# A minibinder against a META domain-containing protein

On this target, a glutamate sits where a strand gives way to a loop, close to a helix carrying tyrosines. The target is a META domain-containing protein from Flavobacteriaceae, possibly a single domain of it, and the binder was a 91-residue minibinder. Every structure here was computed, and every swap was judged from a predicted interface rather than an experiment.

Target sequence: MKNMFLILSIFFLITGCSNEEETKQQENSIYGTWKLTSFVNRLTNNVLVDSDFSNSNRITIIFNRELNFTGSTVINDFSGSFSIDNRSKLLIFSEFSTTEANETEWGNLFYQSLNSNYNKQLGNWQNTYEIIQENTLKIFYSEQEYMTLEKL

Starting binder: MDELLELIESFFSEEKREKLEGDFEEFAKRLKKRYAESKDEKEFEEKFAKSKTKIPLPQFMIQQQVRQMFMGGGGDPEKRKKLIEALKKPA

Backbone model:
Amino acid sequence: MKNMFLILSIFFLITGCSNEEETKQQENSIYGTWKLTSFVNRLTNNVLVDSDFSNSNRITIIFNRELNFTGSTVINDFSGSFSIDNRSKLLIFSEFSTTEANETEWGNLFYQSLNSNYNKQLGNWQNTYEIIQENTLKIFYSEQEYMTLEKL
Amino acid sequence: MDELLELIESFFSEEKREKLEGDFEEFAKRLKKRYAESKDEKEFEEKFAKSKTKIPLPQFMIQQQVRQMFMGGGGDPEKRKKLIEALKKPA
Repeated sequence: MKNMFLILSIFFLITGCSNEEETKQQENSIYGTWKLTSFVNRLTNNVLVDSDFSNSNRITIIFNRELNFTGSTVINDFSGSFSIDNRSKLLIFSEFSTTEANETEWGNLFYQSLNSNYNKQLGNWQNTYEIIQENTLKIFYSEQEYMTLEKL
Repeated sequence: MDELLELIESFFSEEKREKLEGDFEEFAKRLKKRYAESKDEKEFEEKFAKSKTKIPLPQFMIQQQVRQMFMGGGGDPEKRKKLIEALKKPA
């Protein structure tokens, strides 16, 4: 009786921890499809949203488990590879390329914001990130500026 | 190519010129090839608008700045004239 209770308790704790860890990992995972919603300067509190632009277009990014990203501004298609470190919250893009059609003001802001953090010597774009709840991704491309994306 | 490269770089800050040095050269080569293959300025711009080829993001950002010189309402006509003249020169 006493030994059976101990074994069951240990088994429950292991199972519970595994389920909780898996659920939290899934909820905070960068993998999946995200839609750009805003640009934020946290020093000035300036926020730019798609409705601020007369010709804004839907921008999506897909991060896959093969550590590649693809995306679309509707006008252009873009892609590259990435690495993440959840402990340090690093999000690093590499080989970021795009088709070359003339982009909208909203799309140019997206590309311009991400490219502002370009490191020529390393050939990459070094960012930090936050995932809030399960639905909001913030990509910080400078100490003061980030974009927000919502999970689709 | 040196005159074209210097002109394109003049649209950017000193900091960006240093960060993007190799990207300016690659972009300038692409731009000159596009111009040589085009019959006029309209066709020159349209070829990039229709291209499905991916280019590195830094070169795309250089390209968008140069497009503002050709297509933007606030563009500098003298800078546009200099760009066309630089594109006409041999590589």

That glutamate was the target's E100. At the start, the binder's short strand ran alongside target T98, and its fifth helix lay against target F96, Y111, N115 and W125. Each candidate was built on, and compared with, the best design so far, which we will call the reference. Swaps always name binder residues.

## The flanks of the site

Per the model, our first candidate, K19L, D23F, I55V and R67M, probably enhanced recognition of the target. L19 in helix 2 and F23 in helix 3 packed against target Y118, which the charged originals had only grazed. Strand residue V55 kept its backbone bond to target T98, while M67 in helix 5 gave up a hydrogen bond to the target's E100 backbone. Covering a tyrosine with nonpolar groups may have helped, though no swap was isolated. This became the reference.

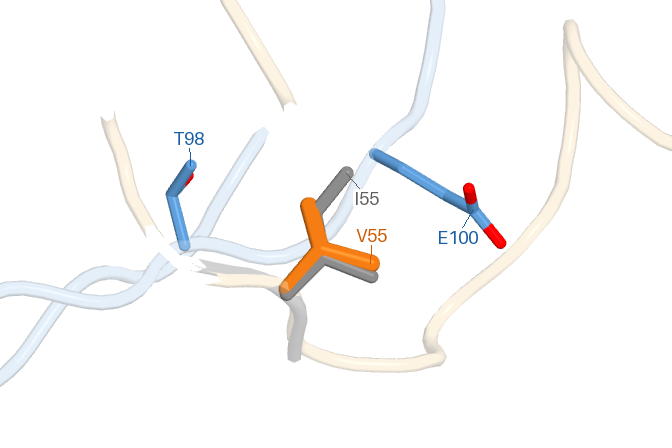
I55V beside target T98 and E100, with the old side chain gray, the new one orange and target residues blue. In every panel, a dashed line is a polar contact in that particular model; a bond that most other predictions lack is treated as absent in the text.

Next came F23D and Q63A, and predicted binding held. D23 left target Y118, and A63 in helix 5 lost its hydrogen bond to the target's E100 backbone. Neither contact seemed essential, and the reference stayed.

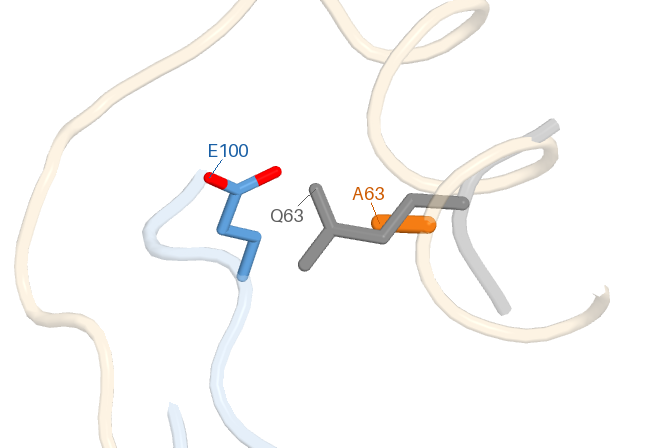
Q63A beside target E100.

Following E18P and L20I, both in helix 2, the modelled complex showed impaired binding. Binder E18 had held target K120 through a salt bridge and a backbone hydrogen bond, and proline lost both, while I20 merely brushed target N115, as leucine had. Proline may also have strained the helix. Neither swap was kept.

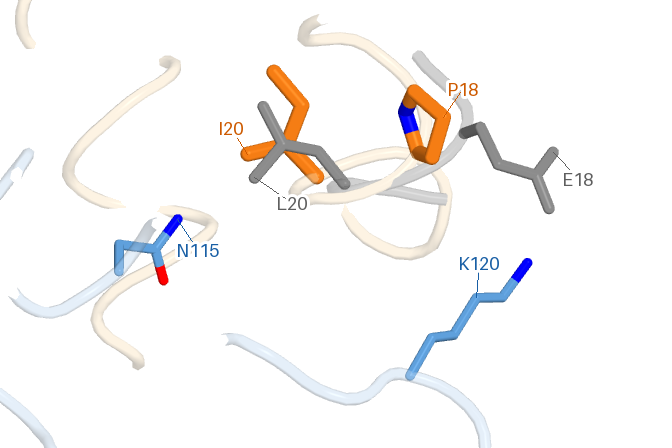
E18P and L20I with target N115 and K120.

## The strand and the aromatic patch

K54T, P58L, M61F and Q63H appeared to have little effect on predicted binding. Strand residue T54 lost lysine's hydrogen bond to target S79. In helix 5, L58 still met target Y118 and W125, F61 still met Y111, Q112 and N115, and H63 hydrogen-bonded to E100. The helix apparently accepted substitutes that preserved its contacts, but the reference stood.

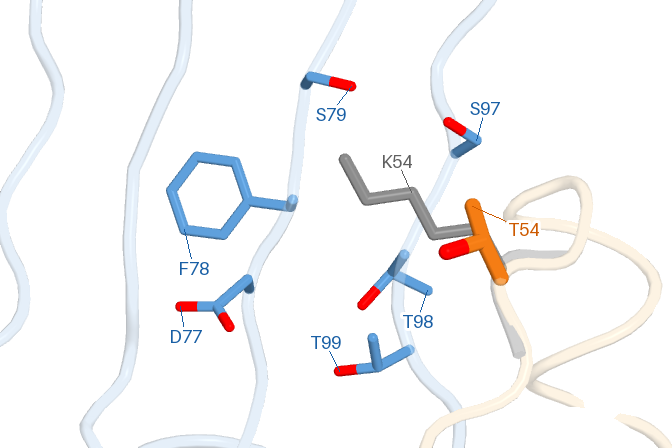
K54T with target D77, F78, S79 and S97 to T99.

With E18M, E21I, V55K and L57G in place, the binder was expected to bind far worse. Binder L57, where the strand meets helix 5, had nestled among target F96, Y111, N115 and W125. Glycine kept the backbone bond to F96 but left that hydrophobic patch unfilled, a likely cost. M18 and loop residue I21 also lost salt bridges to target K120, while K55 preserved the strand pairing. We kept the reference.

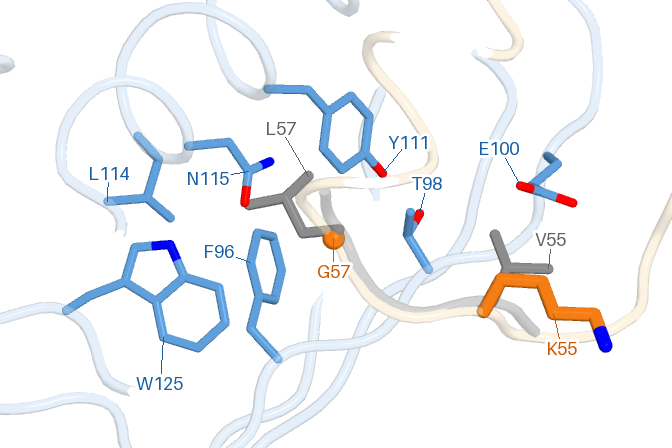
L57G and V55K with target F96, T98, E100, Y111, N115 and W125.

The binder was then altered by F23M, A49L, S51K and L57T, and its predicted grip loosened greatly. M23 still touched target Y118, and L49 in helix 4 reached N102, but loop residue K51 lost serine's hydrogen bond to E100. T57 made new hydrogen bonds yet no longer reached target W125, perhaps being too short and polar for this patch. The candidate was dropped.

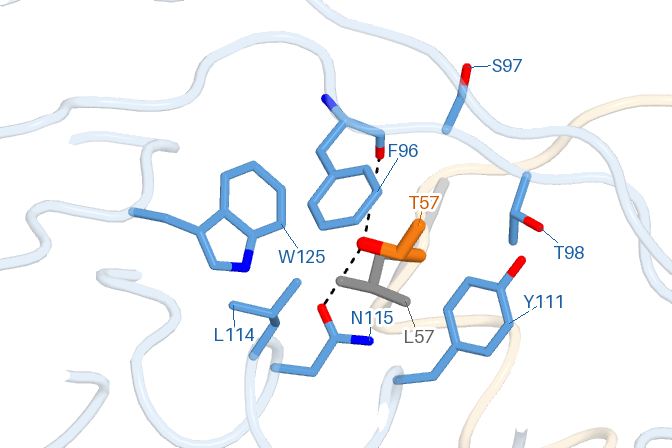
L57T with target F96, S97, T98, Y111, N115 and W125.

Per the model, E18R, F48P, K54L and L57F probably impaired recognition. R18 lost the salt bridge to target K120, P48 in helix 4 leaned on E100, and L54 lay along the target strand without bonding to S79. F57 retained most of leucine's partners and added L114. Its bulk, or proline in a helix, may have cost something, but the contacts did not settle it. The reference remained.

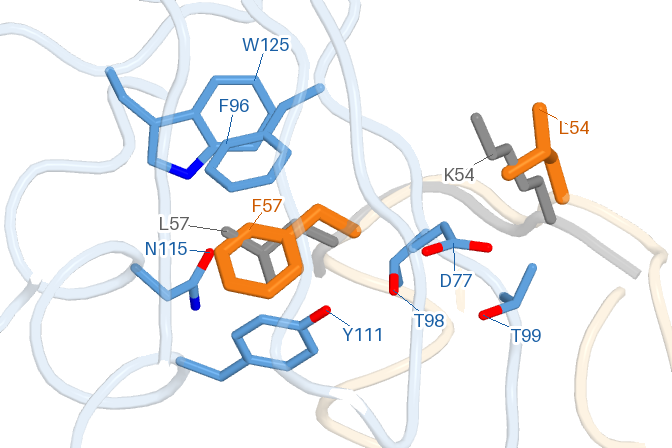
L57F and K54L with target F96, T98, T99, Y111, N115 and W125.

## The rim and the central helix

For E18L and Q68R, computed binding held, and the reference was unchanged. L18 kept the backbone bond to target K120 without the salt bridge, and R68 in helix 5 came only lightly against target N108. The charge at binder position 18 therefore looked dispensable.

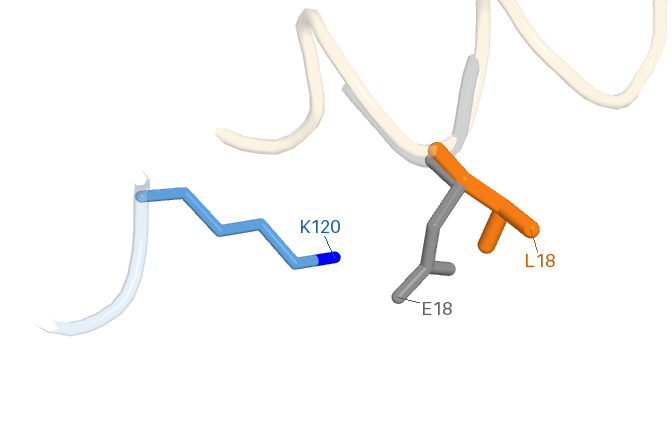
E18L beside target K120.

Following R34K and F60V, the complex showed essentially unchanged predicted binding. K34 in helix 3 preserved the salt bridge to target E100. Binder F60, in helix 5, had spanned target T98, E100, E103 and Y111, whereas valine touched only Y111. A smaller hydrophobe evidently could serve, though neither swap was adopted.

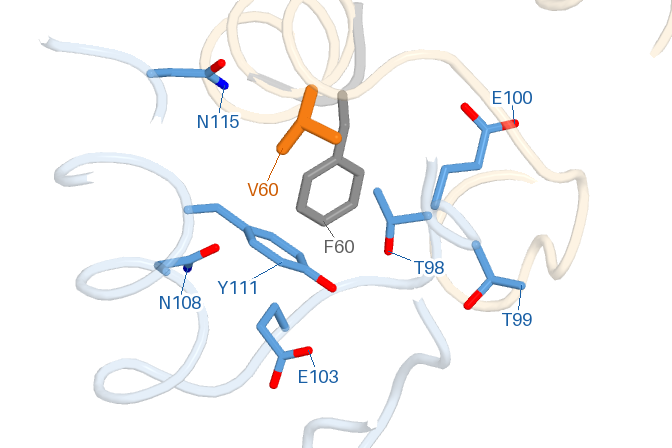
F60V with target T98, E100, E103 and Y111.

E18S, V55G, L57E and M71L appeared to impair modelled binding severely. The pose shifted, and G55 paired with target F96 instead of T98. E57 abandoned the hydrophobic patch for target Y118, as one might expect of a charge that resists burial. S18 lost target K120, while loop residue L71 still touched N102. None was carried forward.

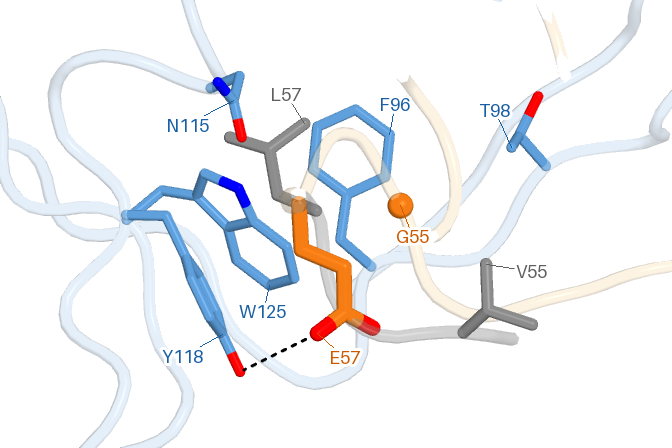
L57E and V55G with target F96, T98, N115, Y118 and W125, the old binder laid onto the new pose.

## Along the E100 loop

With E15K and F48L in place, the binder was expected to bind better. Position 15, in helix 2, had no lasting target contact before or after, and L48 in helix 4 only skimmed target E100, much as phenylalanine had skimmed that loop. These contacts did not explain the gain. Both swaps entered the new reference.

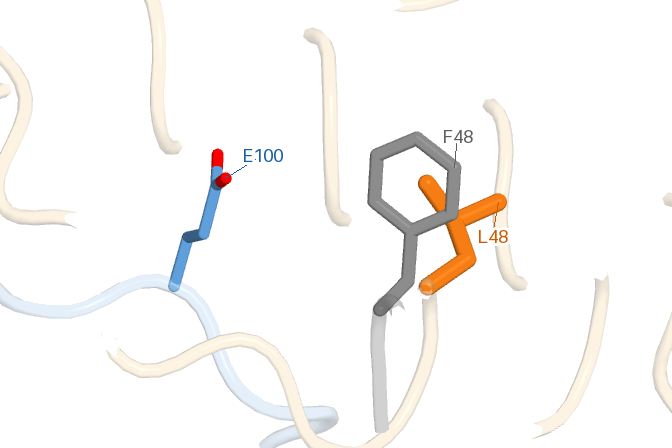
F48L beside target E100.

The binder was altered by E21Q, K54G, P56V and M67R, and its computed grip weakened sharply. Q21 reduced the salt bridge with target K120 to a hydrogen bond. G54 lost its hold on target F78, S79, S97 and T98, and its strand neighbour V56 stayed peripheral. R67 gained bonds to the target loop, but binder A49 and S51 lost backbone bonds to N102 and E100. Glycine may have made the strand too flexible. The reference stayed.

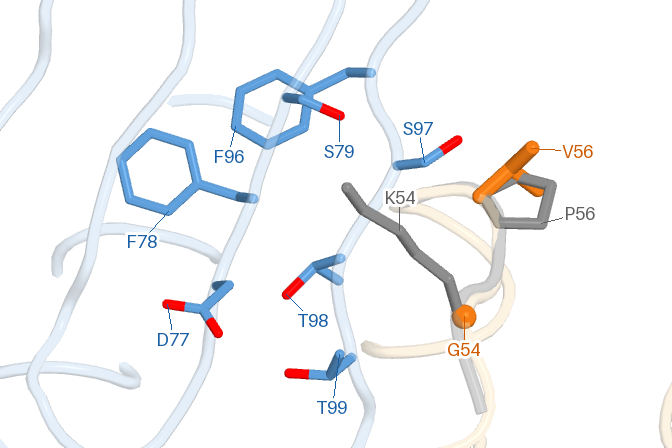
K54G and P56V with target F78, S79, F96, S97 and T98.

Per the model, E21D, S51Q, T53L and P56M probably impaired recognition greatly. Binder loop residues S51 and T53 had made backbone bonds to target E100, with serine's hydroxyl bonding there too. The bulkier replacements lost these, suggesting a close fit that suited small residues. The shorter D21 also lost its salt bridge to target K120, while M56 reached E95. We set this candidate aside.

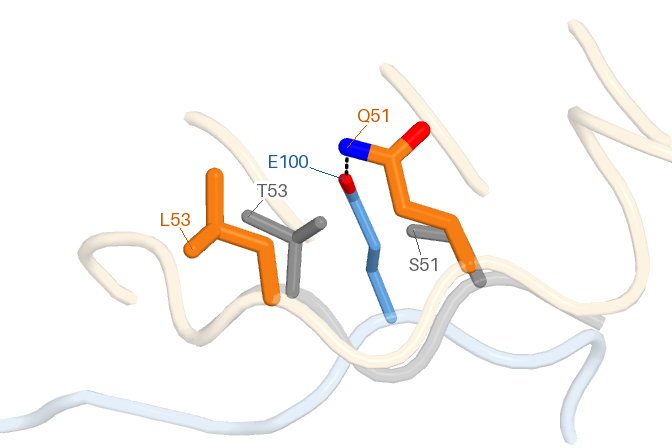
S51Q and T53L beside target E100.

## Between the loop and the tyrosines

Then came L19A and F60D, and predicted binding worsened drastically. The model could no longer place the binder with confidence, so the new contacts were unknown. Binder L19 had covered target Y118, and F60 had lain near the acidic E100 and E103, where aspartate would plausibly be repelled. The reference stood.

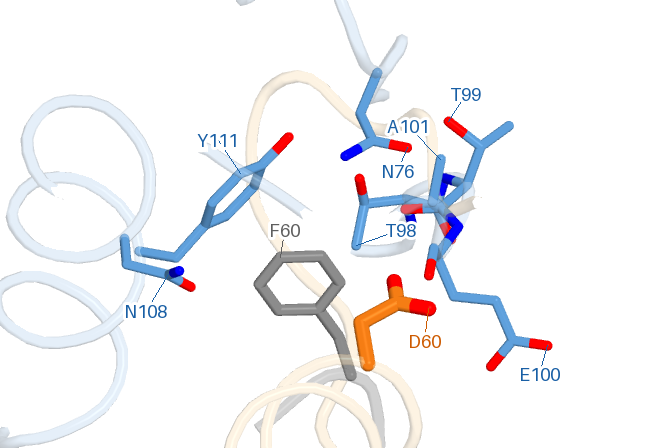
F60D with target T98, E100 and Y111, the variant laid onto the earlier design's pose.

Following L19D, R30K, A49G and K52S, the modelled complex showed impaired binding. D19 lost the packing against target Y118, while K30 in helix 3 kept its salt bridge to E100. G49 lost its backbone bond to target N102, and loop residue S52 no longer bonded to the I75 backbone. Any of these losses could have contributed, and nothing was kept.

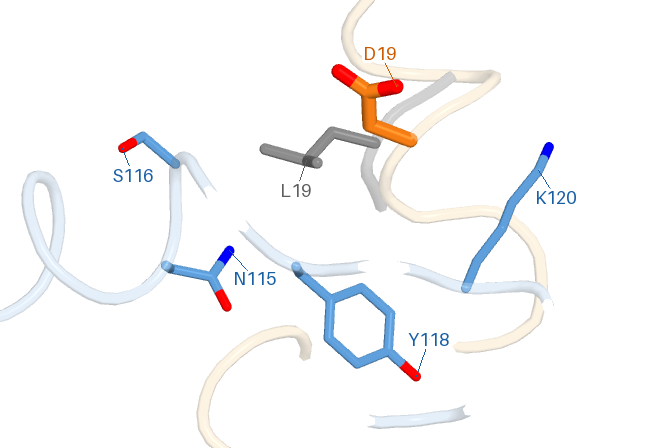
L19D with target N115, S116, Y118 and K120.

R34H, K54L, V55L and F60E appeared to weaken predicted binding enormously, with no trustworthy pose emerging. Binder R34 had formed a salt bridge with target E100, which a mostly neutral histidine would struggle to replace, and K54 and V55 had lined the target strand. An acid at position 60 was again a suspect, though never tested alone. The reference remained.

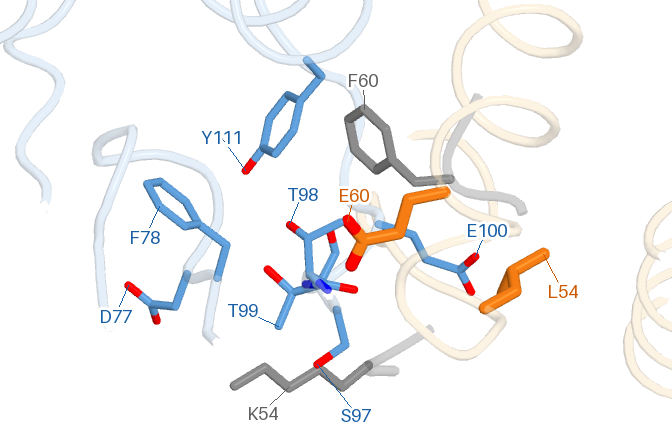
F60E and K54L with target F78, S97, T98, E100 and Y111, the variant laid onto the earlier design's pose.

## The strand edge and its neighbours

With Y35F and K54P in place, the binder was expected to bind about the same, and the reference stayed. Position 35, in helix 3, remained out of steady contact. P54 gave up lysine's packing and its bond to target S79, and binder T53 lost its backbone bond to E100. Those lost contacts alone thus seemed unlikely to explain the earlier declines.

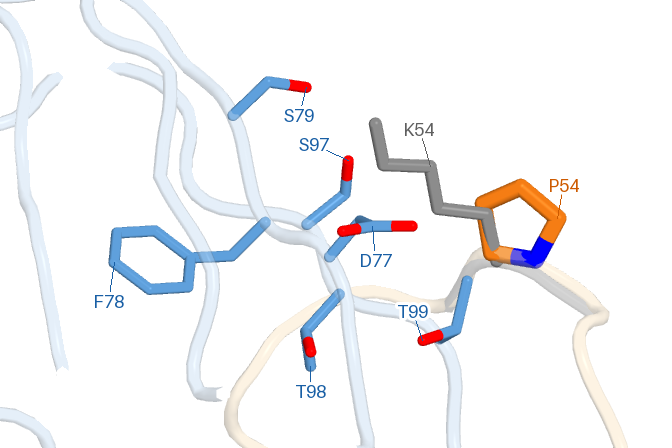
K54P with target F78, S79 and S97 to T99.

The binder was altered by E21I, T53S, F60I and Q64R, and its predicted grip loosened markedly. I21 lost the salt bridge to target K120, S53 lost the backbone bond to E100, and I60 no longer reached E103 or Y111. Binder Q64, in helix 5, had bonded to the backbone of target E100, A101 and E103, whereas arginine bonded only to N108. Since valine had been tolerated at 60, losing glutamine's fit to the loop was a plausible contributor. These swaps were discarded.

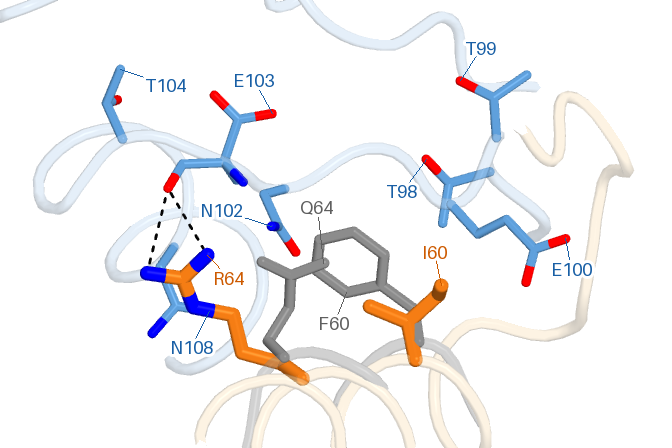
Q64R and F60I with target T98, E100, N102, E103 and N108.

## What this target wants

The best design carried E15K, K19L, D23F, F48L, I55V and R67M. It was predicted to bind far better than the start, with a confidently modelled interface.

Final binder: MDELLELIESFFSEKKRELLEGFFEEFAKRLKKRYAESKDEKEFEEKLAKSKTKVPLPQFMIQQQVMQMFMGGGGDPEKRKKLIEALKKPA

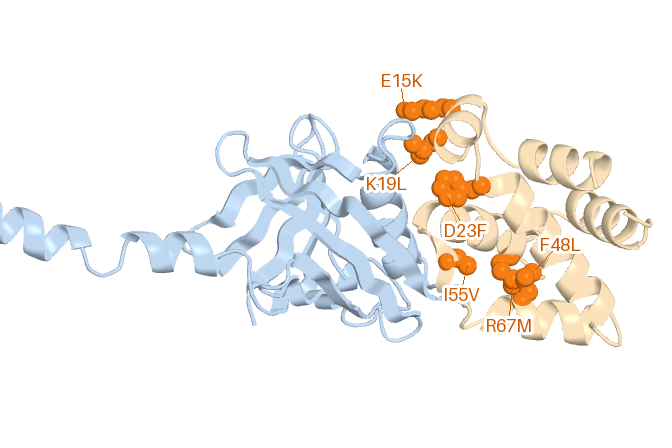
The whole final complex, with the target pale blue, the binder pale orange and side chains that differ from the start as orange spheres.

Because swaps came in groups, these lessons are inferences. The predictions favored a binder backbone paired with target F96 and T98, anchored by leucine at binder position 57 among target F96, Y111, N115 and W125. Every candidate replacing that leucine fared worse. They also favored hydrophobic side chains at binder positions 58, 60 and 61, with some freedom in size, and leucine at 19 against target Y118.

Around target E100, the predictions favored serine at binder position 51, glutamine at 64, and positive charges at 30 and 34. Glutamate at binder position 21, facing target K120, was present in every candidate that held or improved, while positions 18, 23, 54 and 63 were more forgiving. The predictions argued against acids at binder positions 57 and 60, glycine in the pairing strand, and bulky side chains in the loop that hugged target E100.